Reading a nanobody interface through side-chain swaps

An aspartate on a target helix, paired with a binder arginine, was the most distinctive residue of this site. The target was a Nostocales protein containing a type I restriction enzyme R protein N-terminal domain, and the binder was a nanobody.

Target sequence: MIDSVKQSLTWWGIRTMQATNLEDVDFPDIVALDKEGQIILIAEVKGLPFNFQEKKAQEYAILRLIDYLQAAKIAIPFAMLVDVNNILIFKWDGNNLSEPIISIKTADVLSYYEPEFNKKQIFNLYLIGLTEAWISDFCYHWKSEIPPASKEIAEIGLSQLLKGGITQP

Starting nanobody: QVQLVESGGGLVQAGGSLRLSCAASRSDILVIKMGWYRQAPGKQRELVADINYRGITNYADSVKGRFTIARDNAKNTAYLQMNSLKPEDTAVYYCNAYIYENGTSNLWGQGTQVTVSS

Structure prediction before any mutation:
């Protein structure tokens, strides 16, 4: 399990011989690995008071995702943004980030794991935990054989990569 | 459509200085990284310097200590201060911007001539 430490020992500490600017890159909120241990998805998660519907807040989150993706030695194929309203998924080809290829309401997904999602104030640490619970359900189906949004996640090829994998906070 | 507006350049004696500017034509786009490449006749285009939105810079070895890149994020504008210019710095300088607007893409300026005479 990788701690959420801000230093090179976390995200790029394994890859200490990378470019010198890698020391400025924080660890993503969630990392998912395939069954071979290859990183295939990173997620940036913002609980209250963040609201990605505000252009400035979403721009900052996208910048952080691109920083993480560019710092990686491999082309991590998927990136995700999550706030209390929306889950966005992007594709990365090693050089370019796509437009969102999935845009779904967070409550339609995470209410399965927190039935009172719409009734609670969901702050960042808890939103990370709920998001990780959902992604992990694709890895080893701890709660459902068909997690919320399974069709959409399968159609982009992500569910097959997650199968047999793990998440790291 | 987003365009890069370049300024600066021209003719200068060896040892002199020039300052290049490059501004994105819209302020509502996210400019991740901006910089300059240069191309002399018969040579490949090479990176001179770039700077990302956090202010992290990268320089070609041939210009370190002589050139300084900076950016103004509010204006989506980058500046290249070129000091101690040498004849071998003579080239067309192209501004490049890596942007996000519903996905990422690269923009290129039209280029500006820098000529350093002895």
């Amino acid at each position: 399990m990788i701690d959420s430490v801000k230093q090179s020992l976390t995200w790029w500490g394994i890859r200490t011989m990378q470019a010198t600017n890698l020391e400025d890159v924080d660890f993503p909120d969630i990392v998912a690995l395939d069954k071979e241990g290859q990183i295939i998805l990173i997620a940036e998660v913002k609980g209250l008071p963040f609201n990605f519907q505000e252009k400035k807040a979403q721009e900052y989150a996208i910048l952080r995702l691109i920083d993480y993706l560019q710092a990686a030695k491999i082309a991590i194929p998927f990136a995700m943004l999550v706030d209390v309203n929306n889950i966005l998924i992007f594709k990365w080809d090693g050089n370019n980030l796509s437009e969102p290829i999935i845009s779904i309401k967070t409550a339609d997904v995470l209410s399965y794991y927190e039935p009172e999602f719409n009734k609670k104030q969901i702050f960042n640490l808890y939103l990370i935990g709920l998001t990780e619970a959902w992604i992990s359900d694709f890895c080893y189906h701890w709660k459902s054989e068909i997690p919320p949004a399974s069709k959409e996640i399968a159609e982009i090829g992500l569910s097959q990569l997650l199968k047999g994998g793990i998440t790291q906070p | 459509q987003v365009q890069l507006v370049e300024s600066g350049g021209g003719l200068v004696q060896a040892g002199g200085s020039l300052r290049l500017s490059c501004a994105a034509s819209r302020s509502d786009i996210l400019v991740i990284k901006m910089g300059w490449y240069r191309q002399a006749p018969g040579k490949q285009r090479e990176l001179v310097a770039d700077i990302n939105y956090r202010g992290i810079t990268n320089y070609a070895d041939s210009v370190k200590g002589r050139f300084t890149i900076a950016r103004d994020n509010a204006k989506n504008t980058a500046y290249l201060q070129m000091n101690s210019l040498k004849p071998e710095d003579t080239a067309v300088y192209y501004c490049n911007a890596y942007i996000y607007e519903n996905g990422t893409s690269n923009l290129w300026g039209q280029g500006t001539q820098v000529t350093v005479s002895s």

All structures were predicted, and every effect came from comparing modelled interfaces, with nothing measured. Numbering ran sequentially along each chain, not by an antibody scheme.

The nanobody's CDR1 and CDR2 loops met a helical face that included that aspartate, D67, while CDR3 reached toward a neighbouring target loop. Each round swapped binder residues in the parent sequence, the best design up to that point.

Round 1. I32T + Y53W changed a residue resting on target I66 and a tyrosine that lay against target L63 and D67, hydrogen bonding to the latter. Relative to the parent sequence, predicted binding deteriorated. No reliable pose emerged, and either a smaller, more polar side chain at 32 or the lost hydroxyl at 53 could have been responsible.

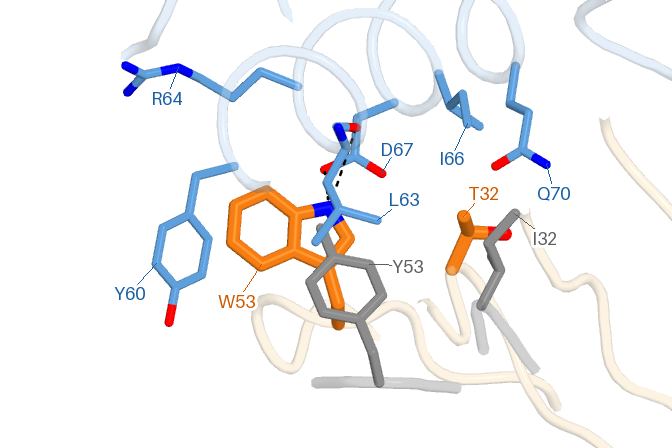
I32T + Y53W near target L63, I66 and D67, with old side chains gray, new ones orange and target residues blue. Dashes in these pictures mark polar contacts in a single prediction; some don't hold up in repeat predictions, and the text doesn't count them.

Round 2. Y100T replaced the CDR3 tyrosine that leaned on target I62. What we saw was much looser predicted binding. The variant could not be placed with confidence, perhaps because threonine was too short to fill the ring's space.

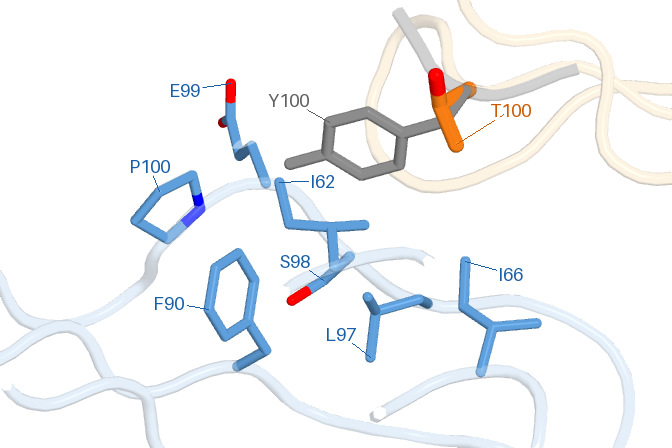
Y100T, laid onto the parent's pose, near target I62, I66 and F90.

Round 3. R54V + I56L altered CDR2, where R54 formed the salt bridge to target D67 and I56 had no lasting contact. With the parent as baseline, the pair sharply lowered predicted affinity. The pose became uncertain. Losing the charge pair was the likelier cause, although neither swap was tested alone.

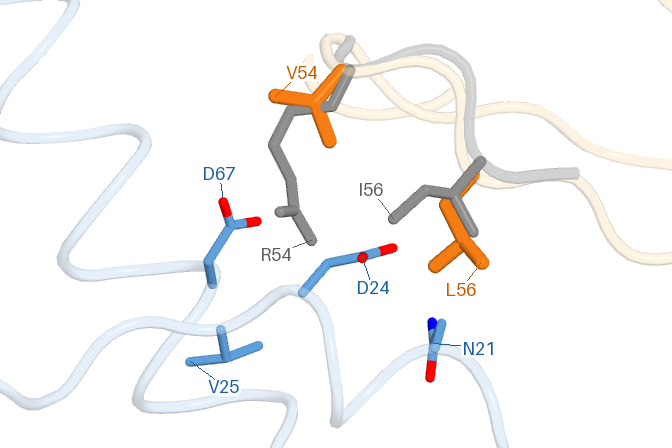
R54V + I56L, laid onto the parent's pose, near target D24 and D67.

Round 4. D28G + I32L changed CDR1, where D28 grazed target K55 and I32 rested on target I66. In their presence, modelled binding appeared diminished. G28 brushed target E59, L32 reached target L63 as well as I66, and binder Y100 gained packing on I66 and a hydrogen bond to the target S98 backbone. These added contacts did not explain the decline.

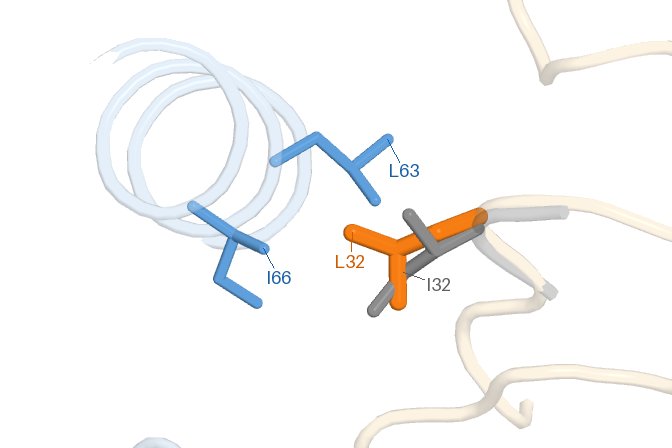
I32L beside target L63 and I66.

Round 5. Y100I put an aliphatic side chain in place of the ring on target I62. Once it was made, the predicted interaction was badly undermined, and no dependable pose remained. Together with threonine, this suggested that a short, branched side chain could not replace the ring, even when hydrophobic.

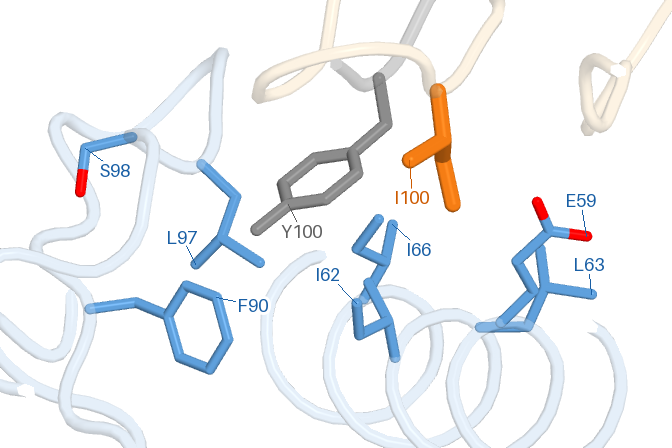
Y100I near target I62, I66 and F90.

Round 6. I32L + N102S changed the contact with target I66 and a CDR3 asparagine that skimmed target E99. For this variant, predicted binding deteriorated greatly. With no trustworthy pose, the loss could not be traced to either swap.

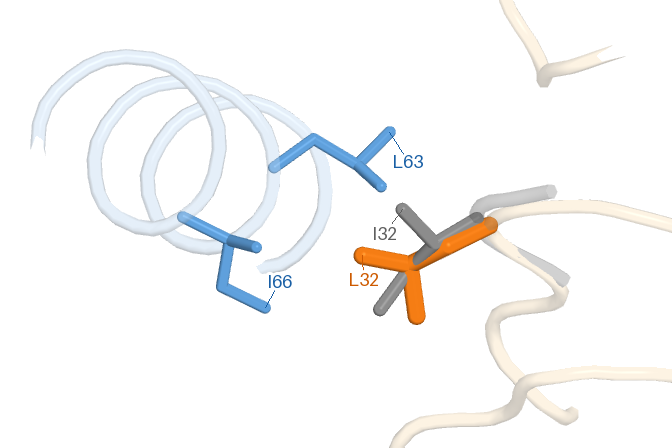
I32L against target L63 and I66.

Round 7. D28E + L30R lengthened the aspartate near target K55 and replaced a leucine packed against target E59 and L63. Relative to the parent, computed binding worsened. E28 held no steady contact, and R30 kept E59 but lost L63. A charged side chain may have suited that partly nonpolar patch poorly, despite the glutamate nearby.

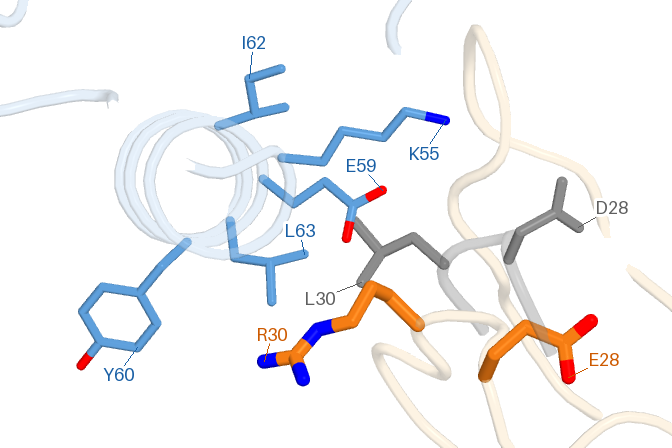
D28E + L30R near target K55, E59 and L63.

Round 8. Y100F removed only the hydroxyl from the ring on target I62. The result was tighter predicted binding, and this variant became the parent sequence. F100 kept I62 and added target F90, on a strand. A wholly nonpolar ring probably settled more easily between these hydrophobic residues.

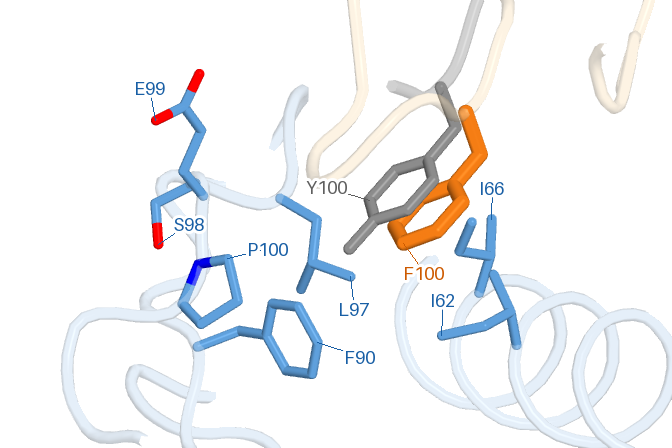
Y100F beside target I62 and F90.

Round 9. N102Y + G103Y enlarged two CDR3 residues: in the new parent, N102 lay on target P100 and G103 skimmed target L97, S98 and E99. Against that baseline, the pair greatly lowered expected affinity. Y103 packed against S98 and E99, while Y102 only grazed F90 and S98 through P100. Two bulky rings may have distorted the binder loop.

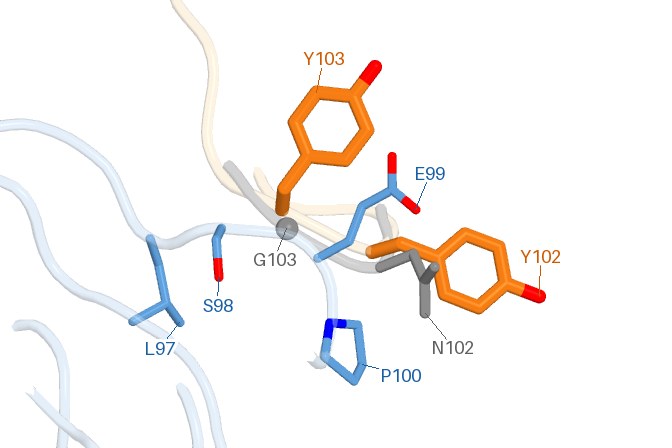
N102Y + G103Y along target S98, E99 and P100.

Round 10. D28N + Y98Q changed two hydrogen-bonding residues: D28 bonded through its backbone to target K55, and Y98 to the backbone of target N95. With both present, modelled binding appeared greatly diminished. N28 lost steady contact, and Q98 merely brushed target Q70 and N95. Either missing bond could have mattered.

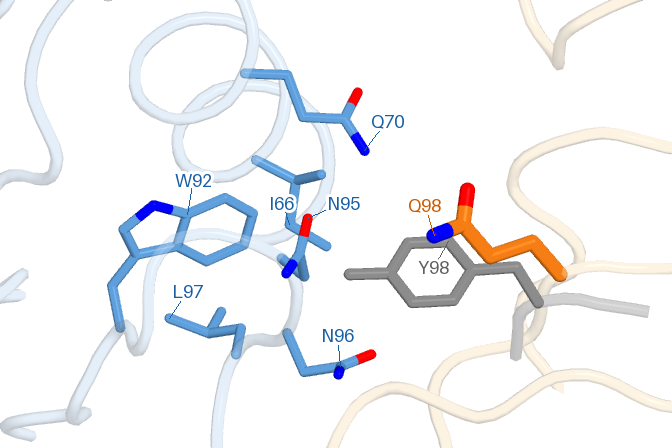
Y98Q near target Q70 and N95.

Round 11. N102S shortened the residue lying on target P100. Once it was made, the predicted interaction stayed about as in the parent, which was retained. S102 only lightly touched target F90 and S98 through P100, so packing on the proline seemed dispensable. This cast suspicion on I32L in round 6, though the parent had differed.

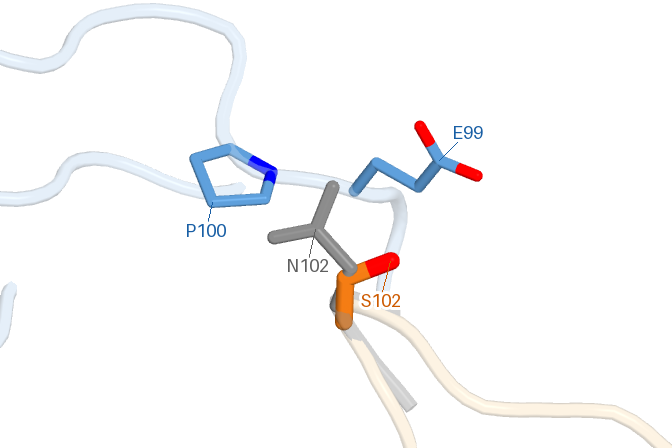
N102S beside target E99 and P100.

Round 12. N52T + F100W changed a CDR2 residue with no steady target contact and the ring on target I62 and F90. For this variant, predicted binding improved, and both swaps entered the parent sequence. W100 kept those partners and added target L97, binder N102 gained a hydrogen bond to target E99, and T52 still made no steady contact. The broader indole plausibly filled the hydrophobic patch better, but an indirect contribution from T52 could not be excluded.

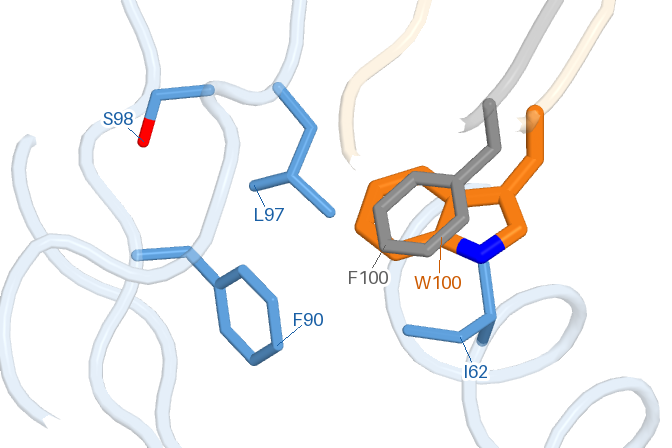
F100W among target I62, F90 and L97.

Round 13. G103N gave a side chain to the glycine skimming target L97, S98 and E99. Relative to the parent, predicted binding deteriorated sharply. N103 packed on S98 and E99, but the bond from binder N102 to E99 disappeared. Consistent with round 9, the loop seemed to need glycine's small size or backbone freedom.

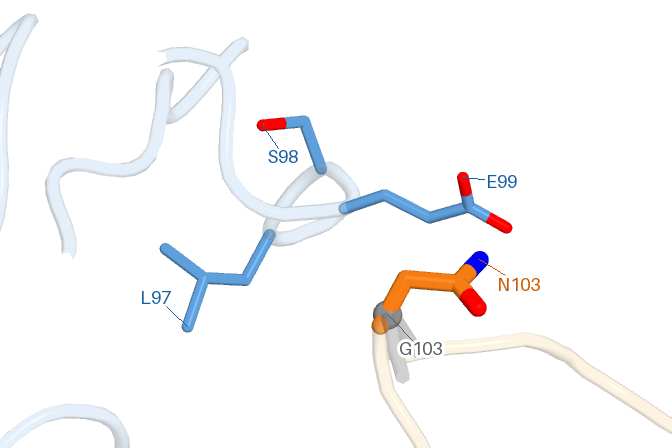
G103N beside target L97, S98 and E99.

Round 14. L30W + I32L changed the leucine on target E59 and L63 and the isoleucine that now touched target L63 and I66. What followed was far looser computed binding, with no credible pose. Tryptophan may have crowded the helix, although leucine at 32 was also suspect.

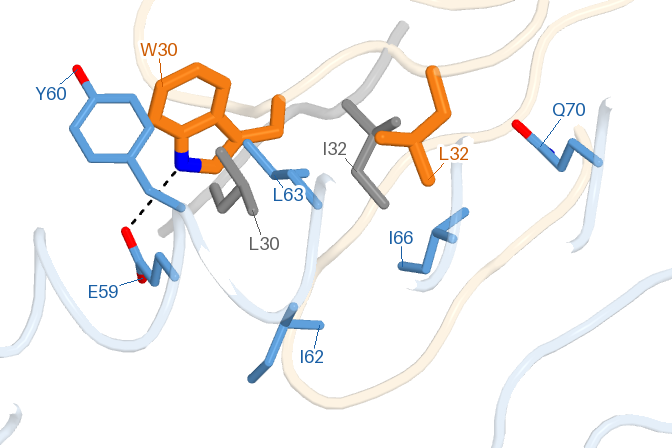
L30W + I32L near target E59, L63 and I66.

Round 15. L30H + W100I replaced the leucine on target E59 and L63 and the indole on target I62, F90 and L97. With the parent as baseline, the pair steeply lowered predicted affinity and left the pose unresolved. Losing the ring could have been enough, judging from round 5, so histidine's effect remained unknown.

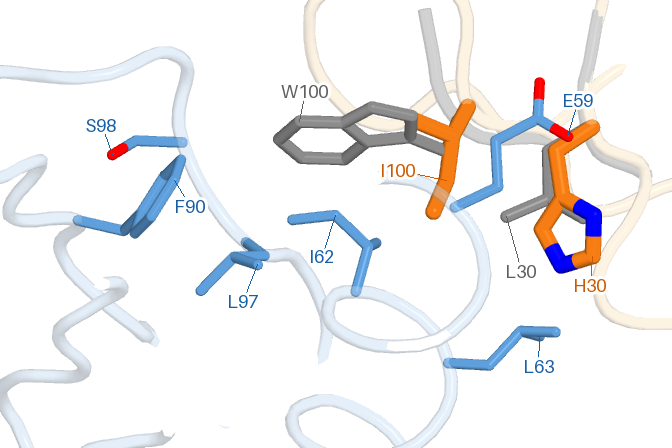
L30H + W100I, laid onto the parent's pose, near target I62, L63 and F90.

Round 16. D28Y replaced the aspartate whose backbone bonded to target K55. In its presence, modelled binding appeared much diminished. Y28 kept that bond, so the contacts offered no explanation. Losing a negative charge near the lysine, or changing the shape of CDR1, remained possible causes.

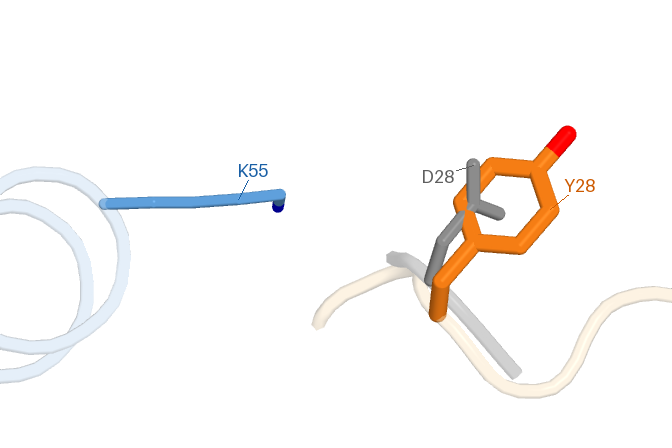
D28Y beside target K55.

Round 17. N102Y replaced the asparagine hydrogen bonded to target E99. Once it was made, the predicted interaction was undermined. Y102 only grazed E99. Since serine had been tolerated in an earlier parent, bulk may have mattered along with the lost bond.

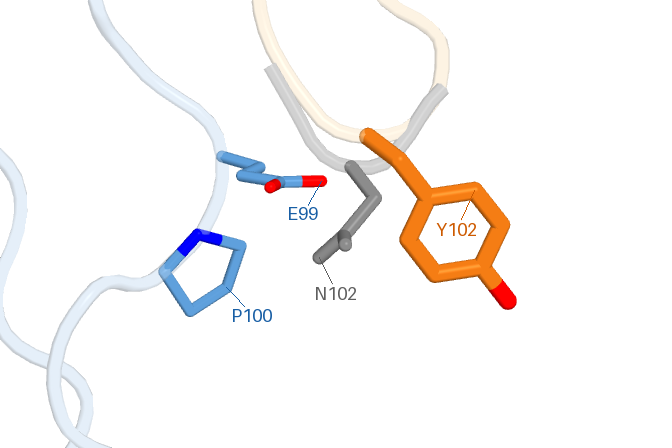
N102Y near target E99 and P100.

The best design came from round 12 and carried N52T + Y100W relative to the start. Its predicted binding was far better, though its modelled interface was only moderately confident.

Final nanobody: QVQLVESGGGLVQAGGSLRLSCAASRSDILVIKMGWYRQAPGKQRELVADITYRGITNYADSVKGRFTIARDNAKNTAYLQMNSLKPEDTAVYYCNAYIWENGTSNLWGQGTQVTVSS

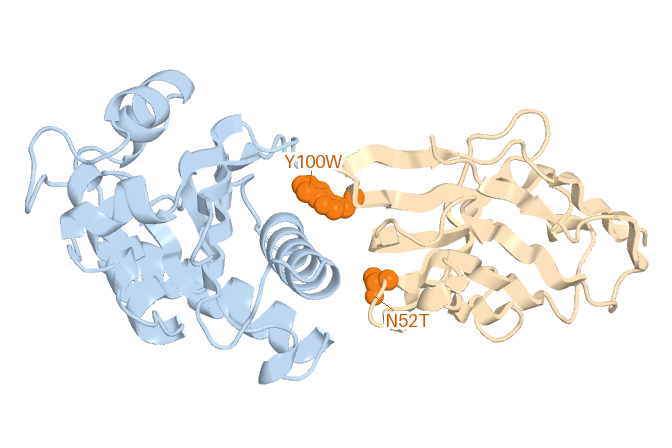
The final complex, with the target pale blue, the binder pale orange and side chains differing from the start as orange spheres.

For this target, the predictions favored above all a large, mostly nonpolar aromatic at binder position 100, against target I62, F90 and L97. Phenylalanine beat tyrosine, and tryptophan, alongside T52, did better still. Nearby they favored glycine at 103 and a small polar residue at 102. Binder Y98 and T104 hydrogen bonded to the target loop from N95 to L97, although T104 was never varied.

Along the helix, the favored design kept D28 by target K55, aliphatic L30 and I32 with aromatic Y53 around target L63 and I66, and positively charged R54 opposite target D67. Of these, only D28 was swapped alone, so the other preferences were less certain. The predictions argued against short, branched residues at 100, bulk at 102, a side chain at 103 and tyrosine at 28, and extra contacts alone did not ensure better modelled binding.